The target is the UPF0102 protein Spith_1087 from Spirochaetaceae.

Target sequence: MNRRAQGARGEEQAVSYLLAEGYRILERNFTGSAGEVDIIAVRGRTLVFVEVKSWKGFGMSDLEYALSPRKKERIVRTAREFLLRGGFDEERFDIRFDVVFIGRSGEVRHIPAAFDGTEDGTDCSGD

Starting minibinder: MEEKIIKAMKKLIEKLAKERGISEEKKNELKEEAEKRARELYAEGEFKPLSPPSKVLIQKANGYEYAAFPFHFKSGSSLHLNIPIEKLN

Co-folded model of the target and the binder:
């Protein structure tokens, strides 16, 4: 299975999970100038930017090292771009950044609030 | 806790099979697969859910229908253990 087909399969699993948990899907594969967001979803007043990752086995270390600081920064900047284009008001919506892992056997692991989009958590001085 | 989880999943599969008219043969296959998958997760050493699942969900993805068992962890994370029921094509 090539990387593109594998990514699409994992994304479908993530969407199915989010729908089952009461989210509504607003966008898939949103591309901005700074990067890409895999899934943009909403539940109530919470707007969620979701990164979908493959998961090779159930291990807590995999969950702890999901994203580099640079990847997080790109996601946050792309999310801000989505908010501006769509007319979403950050005063009306709570913004959250999640990770969803897709296991080889179809397991779906959801880490809500996996990282914070604020400046105190995004200082990247080395790379 | 492992045995409690396996027992709970098998009980939920019984209920699901009755509600959806799943054959006896398929029901037993689902129960065997659920046990196998749960034991595999436990063998990896970090699967420590807070409780057995209280429900099973139906999910569709990738041309399959799944029985999805939700689990929750102390960290606030969640897992759906998905057991394929049938191919949708």

Every structure and outcome here is computed, with nothing measured at the bench.

The first mutant is S78A, in the binder's third strand, where the serine makes a backbone-to-backbone hydrogen bond with the target's H110. The change is predicted to strengthen binding, and this mutant becomes the incumbent. Alanine keeps the same bond, so the contacts don't explain the gain, but the hydroxyl is evidently dispensable.

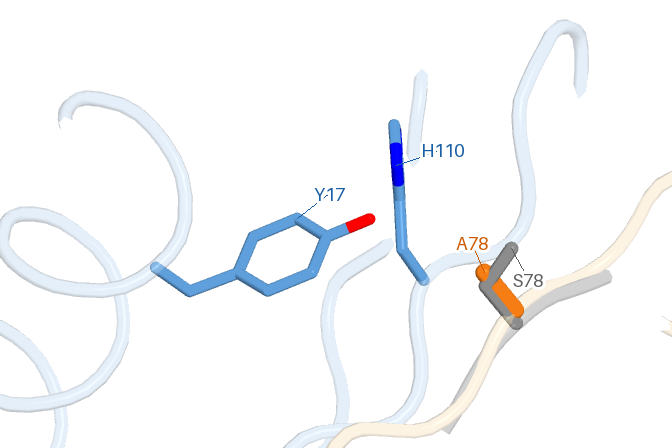
S78A beside the target's Y17 and H110, with the old side chain in gray, the new one in orange and target residues in blue. Throughout, dashed lines are the polar contacts of just the one model drawn; a bond that most other predictions lack is treated as absent in the text.

Next come E46A and Y66R. The binder's loop residue E46 grazes the target's G59, M60 and S61, while Y66, in the second strand, hydrogen-bonds to the target's Q13. The modelled interface deteriorates sharply. A46 has no steady partner, R66 only brushes Q13, and the binder's A61 stops packing on the target's E12. Losing the tyrosine's bond may have loosened this patch, though either mutation could be responsible.

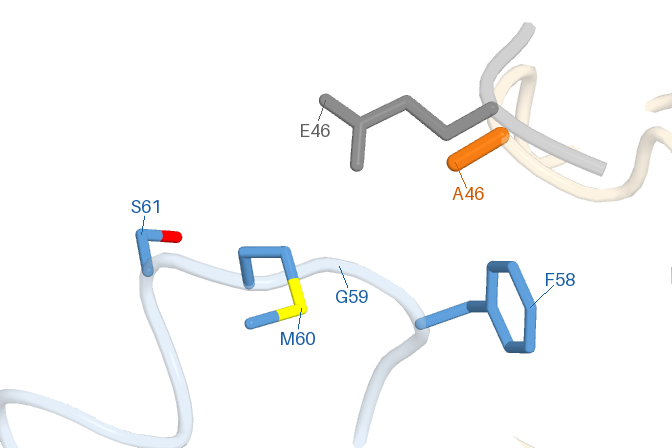
E46A with the target's F58, G59, M60 and S61.

N62D is paired with H80W. From a loop, N62 packs on the target's R9 and hydrogen-bonds through backbone atoms with R9 and E12. H80, in the third strand, packs on the target's Y17 and E21, hydrogen-bonds to E21 and pairs its backbone with V108. The combination is predicted to weaken binding. Tryptophan keeps the hydrogen bonds and packs on Y17, A20 and V108, while D62 trades the asparagine's contacts for a salt bridge with R9. That trade may be a poor one, with the acidic E12 so close.

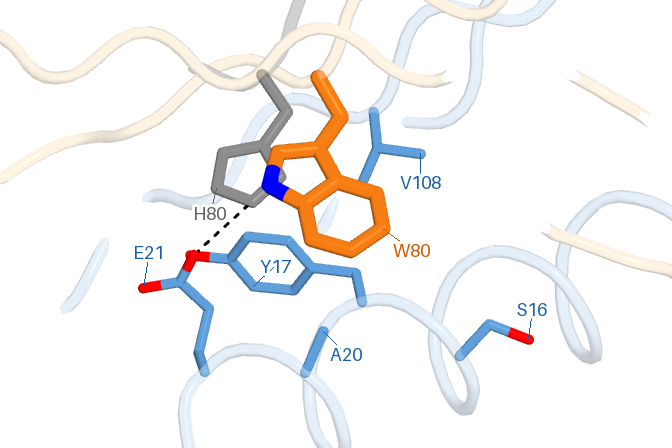
H80W among the target's S16, Y17, A20, E21 and V108.

Another mutant combines K60L with H80T. K60, in the first strand, hydrogen-bonds through its backbone to the target's S16, and H80 lies against Y17 and E21. The pair is predicted to be strongly deleterious, and the binder can no longer be placed reliably. Threonine is probably too short to do the histidine's job, although the leucine may share the blame.

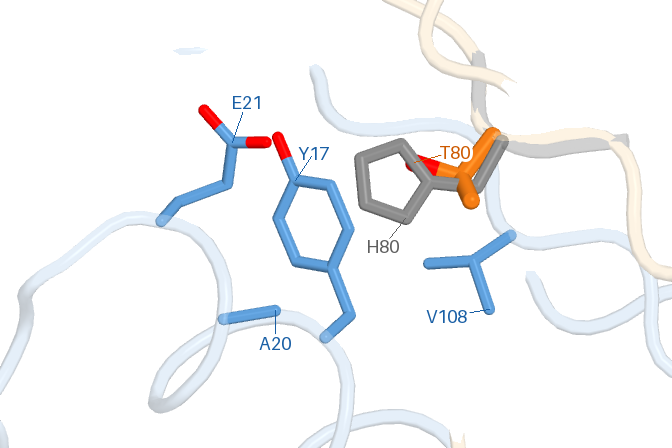
H80T, laid onto the incumbent's pose, with the target's Y17, A20, E21 and V108.

L81R alters a third-strand leucine that has only glancing contact with the target's E107. Predicted binding is much weaker, with no convincing docked arrangement. An arginine near a glutamate looks attractive, but the target's R109 is also nearby. The leucine may also matter more for supporting the binder's own strand than for touching the target.

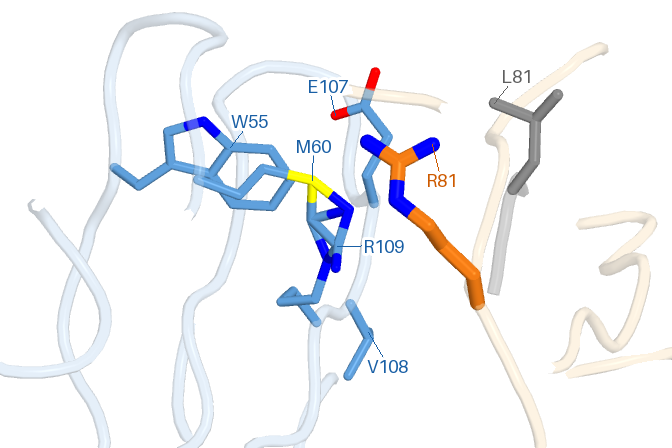
L81R, superimposed on the incumbent's pose, near the target's W55, M60, E107, V108 and R109.

Two positions back along the strand, L79N replaces a leucine that packs on the target's W55 and R109. The modelled interface deteriorates badly, leaving the binder's position uncertain. A small polar amide is likely a poor substitute for a hydrophobic side chain against a tryptophan ring and the aliphatic stem of an arginine.

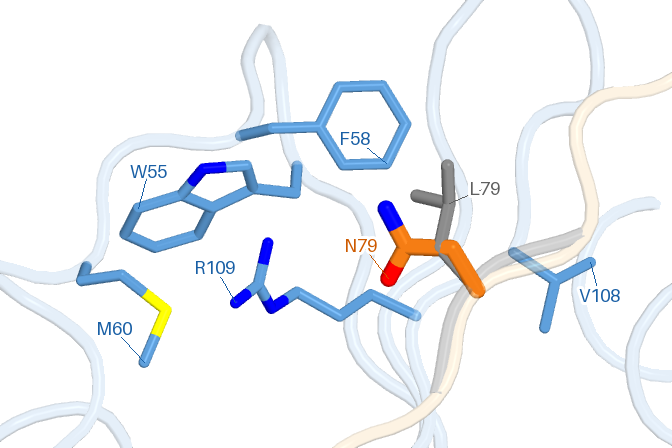
L79N with the target's W55, F58, M60, V108 and R109.

L79Y puts an aromatic ring in place of that same leucine against W55 and R109. This is predicted to be deleterious, though less so than asparagine. Tyrosine packs on the target's E107 and R109, and the binder's N82 gains packing on the target's G106, but the W55 contact disappears. Together, the two substitutions suggest that the site needs both the greasiness and the shape of leucine.

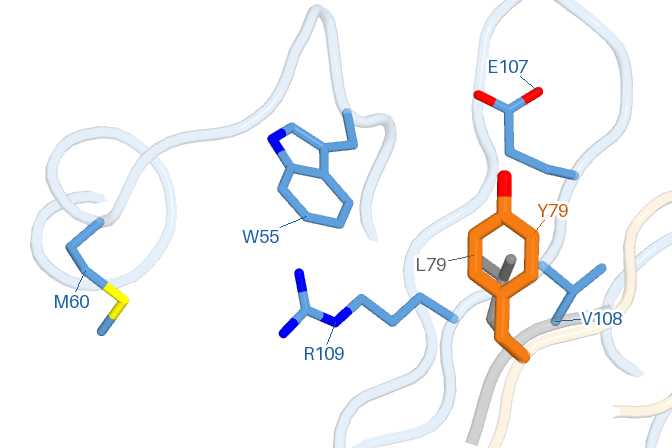
L79Y with the target's W55, M60, E107, V108 and R109.

F73D and H80R arrive together. F73, in the second strand, packs on the target's R109, and H80 is the partner of Y17 and E21. They are predicted to weaken binding greatly, and no dependable pose emerges. Each new charge could in principle pair with an opposite one on the target, but that apparently cannot make up for removing both rings. Their separate costs are unknown.

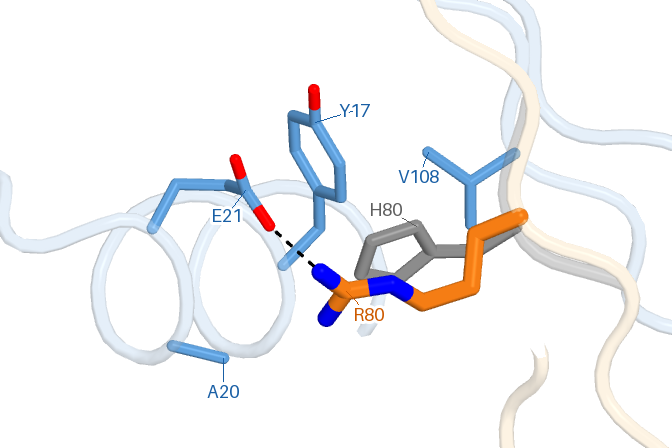
H80R beside the target's Y17, A20, E21 and V108.

The next mutant carries E46Q and Q59I. E46 lightly touches the target's loop from G59 to S61, and the binder's Q59, in the first strand, packs on the target's A20. The modelled interface deteriorates. The binder shifts, leaving Q46 without a steady contact and I59 just skimming the target's I95. A branched hydrophobic residue may fit poorly in the original spot, but the shift can't be pinned on one mutation.

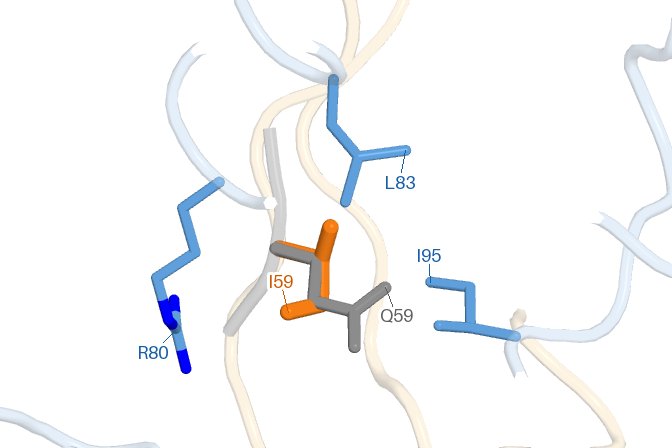
Q59I, with the old binder laid onto the new pose, near the target's R80, L83 and I95.

S77Y and N82V flank the third strand's backbone pairing. S77 hydrogen-bonds to the target's R109 and packs on I111, while N82 hydrogen-bonds to the backbone of the target's G106. Binding is predicted to weaken. Both new residues pack against the same partners without those hydrogen bonds, and the binder's N62 loses its backbone bond to the target's E12. Packing alone seems an inadequate replacement for the polar contacts.

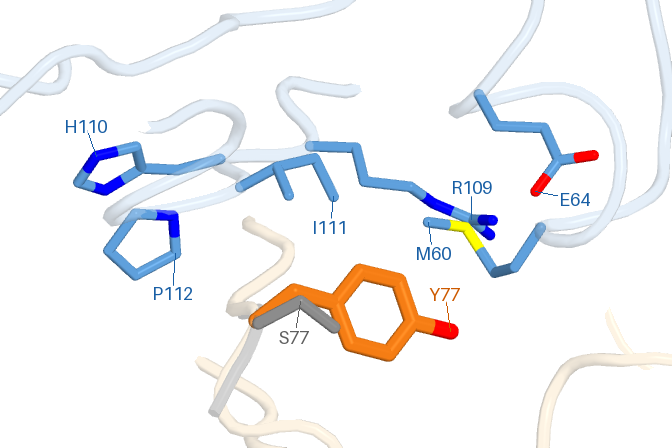
S77Y with the target's M60, E64, R109, H110, I111 and P112.

In the binder's second helix, R37N replaces an arginine that forms a salt bridge with the target's E107. The mutation is predicted to be deleterious. Asparagine, shorter and neutral, makes only faint contact with the target's S105. Since nothing else is mutated, the lost salt bridge is the likely cause.

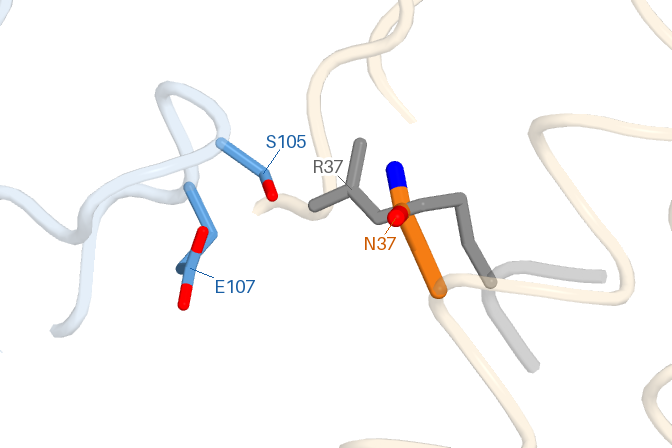
R37N with the target's S105 and E107.

Q59H and A61I both change the first strand, where Q59 rests on the target's A20 and A61 packs on its E12 and Q13. The modelled interface deteriorates severely, with no trustworthy placement of the binder. Alanine may sit too close to the target's helix to leave room for isoleucine, though the histidine could contribute too.

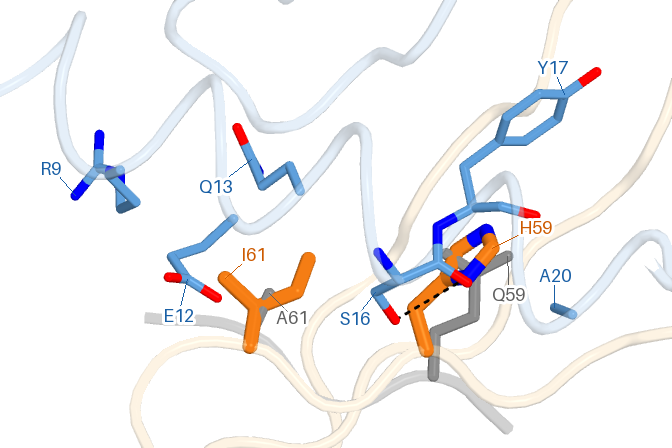
Q59H and A61I along the target's R9, E12, Q13, S16, Y17 and A20.

A61Q is then combined with Y66R, changing the alanine against the target's E12 and Q13 and the tyrosine that hydrogen-bonds to Q13. Predicted binding falls steeply, and the docking is again unresolved. Crowding at position 61 would fit both substitutions tried there. However, Y66R has already appeared in a much weaker mutant and might account for the result by itself.

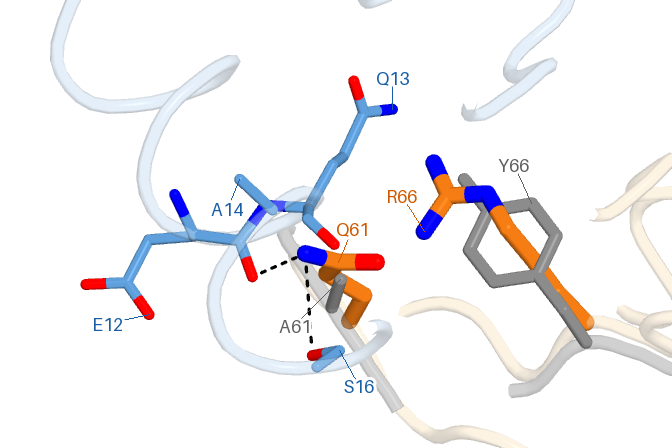
A61Q and Y66R with the target's E12, Q13, A14 and S16.

N62D returns alongside A78S, which restores the starting serine. N62 contacts the target's R9 and E12, and A78 pairs its backbone with H110. This mutant is predicted to be strongly deleterious and finds no settled pose. Undoing the earlier gain should cost something, but the starting design docked with serine there, so suspicion also falls on placing aspartate near E12.

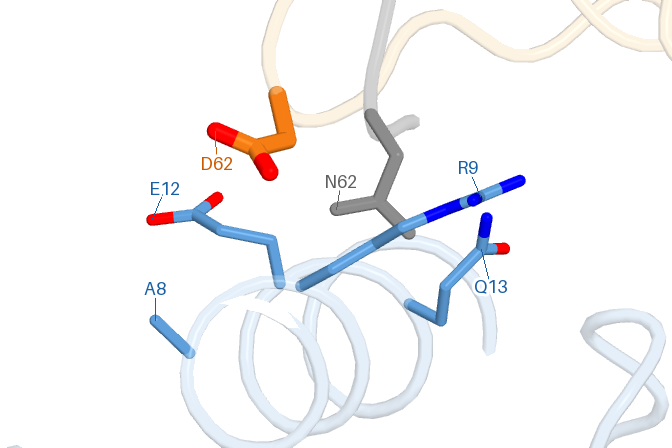
N62D with the target's A8, R9, E12 and Q13.

Q59N shortens the glutamine on the target's A20, and S75D changes a loop serine with no steady target contact. The modelled interface improves, and both mutations pass into the new incumbent. N59 only brushes the target's S16, Y17 and A20, D75 has no stable partner, and the binder's R37 gains a hydrogen bond to the backbone of the target's S105. A shorter side chain at 59 might let the binder settle better, or D75 might benefit from the target's positive R109 at a distance.

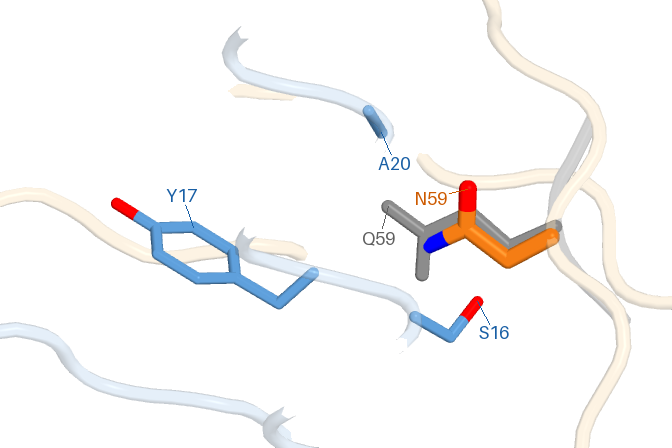
Q59N beside the target's S16, Y17 and A20.

E65L and F73L both lie in the second strand. E65 makes no lasting contact with the target, and F73, in the current incumbent, packs on the target's F58. The pair is predicted to be beneficial and is carried forward. L65 still has no steady target contact, while L73 packs on the target's R109. The smaller leucine may fit better beside that arginine, or L65 may stabilize the binder's sheet.

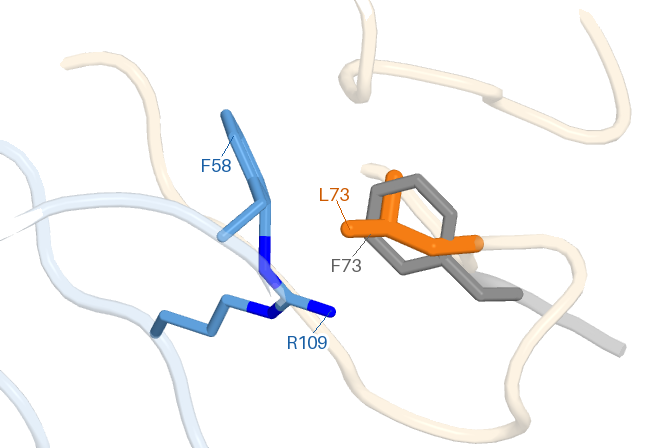
F73L with the target's F58 and R109.

N59R lengthens the asparagine that lightly touches the target's S16 and A20. It is predicted to weaken binding, so the incumbent stays. Arginine hydrogen-bonds to the target's Q13 and S16 and packs on S16, Y17 and A20, yet the binder's A61 loses its packing on the target's E12. The long side chain may gain its contacts by nudging the neighboring strand residues out of place.

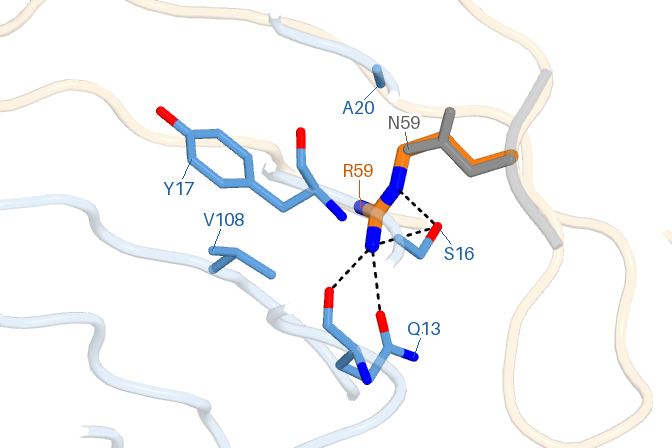
N59R with the target's Q13, S16, Y17, A20 and V108.

The best design overall carries Q59N, E65L, F73L, S75D and S78A. It is predicted to bind much more strongly than the starting design, with a confidently modelled interface in which D75 now forms a salt bridge with the target's R109.

Final sequence: MEEKIIKAMKKLIEKLAKERGISEEKKNELKEEAEKRARELYAEGEFKPLSPPSKVLINKANGYLYAAFPFHLKDGSALHLNIPIEKLN

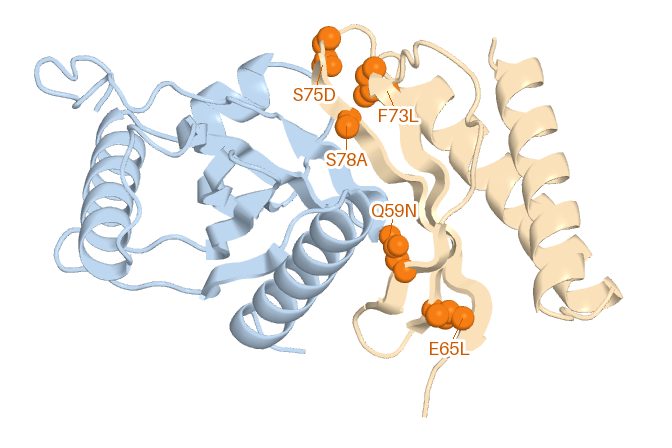
The whole final complex, with the target in pale blue, the binder in pale orange and side chains that differ from the start as orange spheres.

For this target, the predictions favor a binder strand that pairs with the backbone of the target's V108 and H110, here through H80 and A78. Around that pairing they favor hydrogen-bonding side chains at 77 and 82, for the target's R109 and G106, and histidine at 80, for its Y17 and E21. Leucine suits 79, against the target's W55 and F58, and the binder's L41 and E46 also cover F58. The best-supported choices, each tested alone, are alanine at 78, leucine at 79 and 81, and an arginine at 37 that reaches the target's E107. Leucine at 73 and aspartate at 75 suit the target's R109, though each arrived with a companion mutation.

Along the target's helix, the predictions favor a close, modest fit: asparagine at 59, a backbone hydrogen bond from 60 to S16, alanine at 61 against E12 and Q13, neutral asparagine at 62 by R9, and tyrosine at 66 for Q13. Much of this rests on paired mutations and is less certain. The predictions argue against bulk at 59 or 61, a polar or aromatic replacement at 79, and new charges at 62 or 81, even when an opposite charge on the target seems to invite them.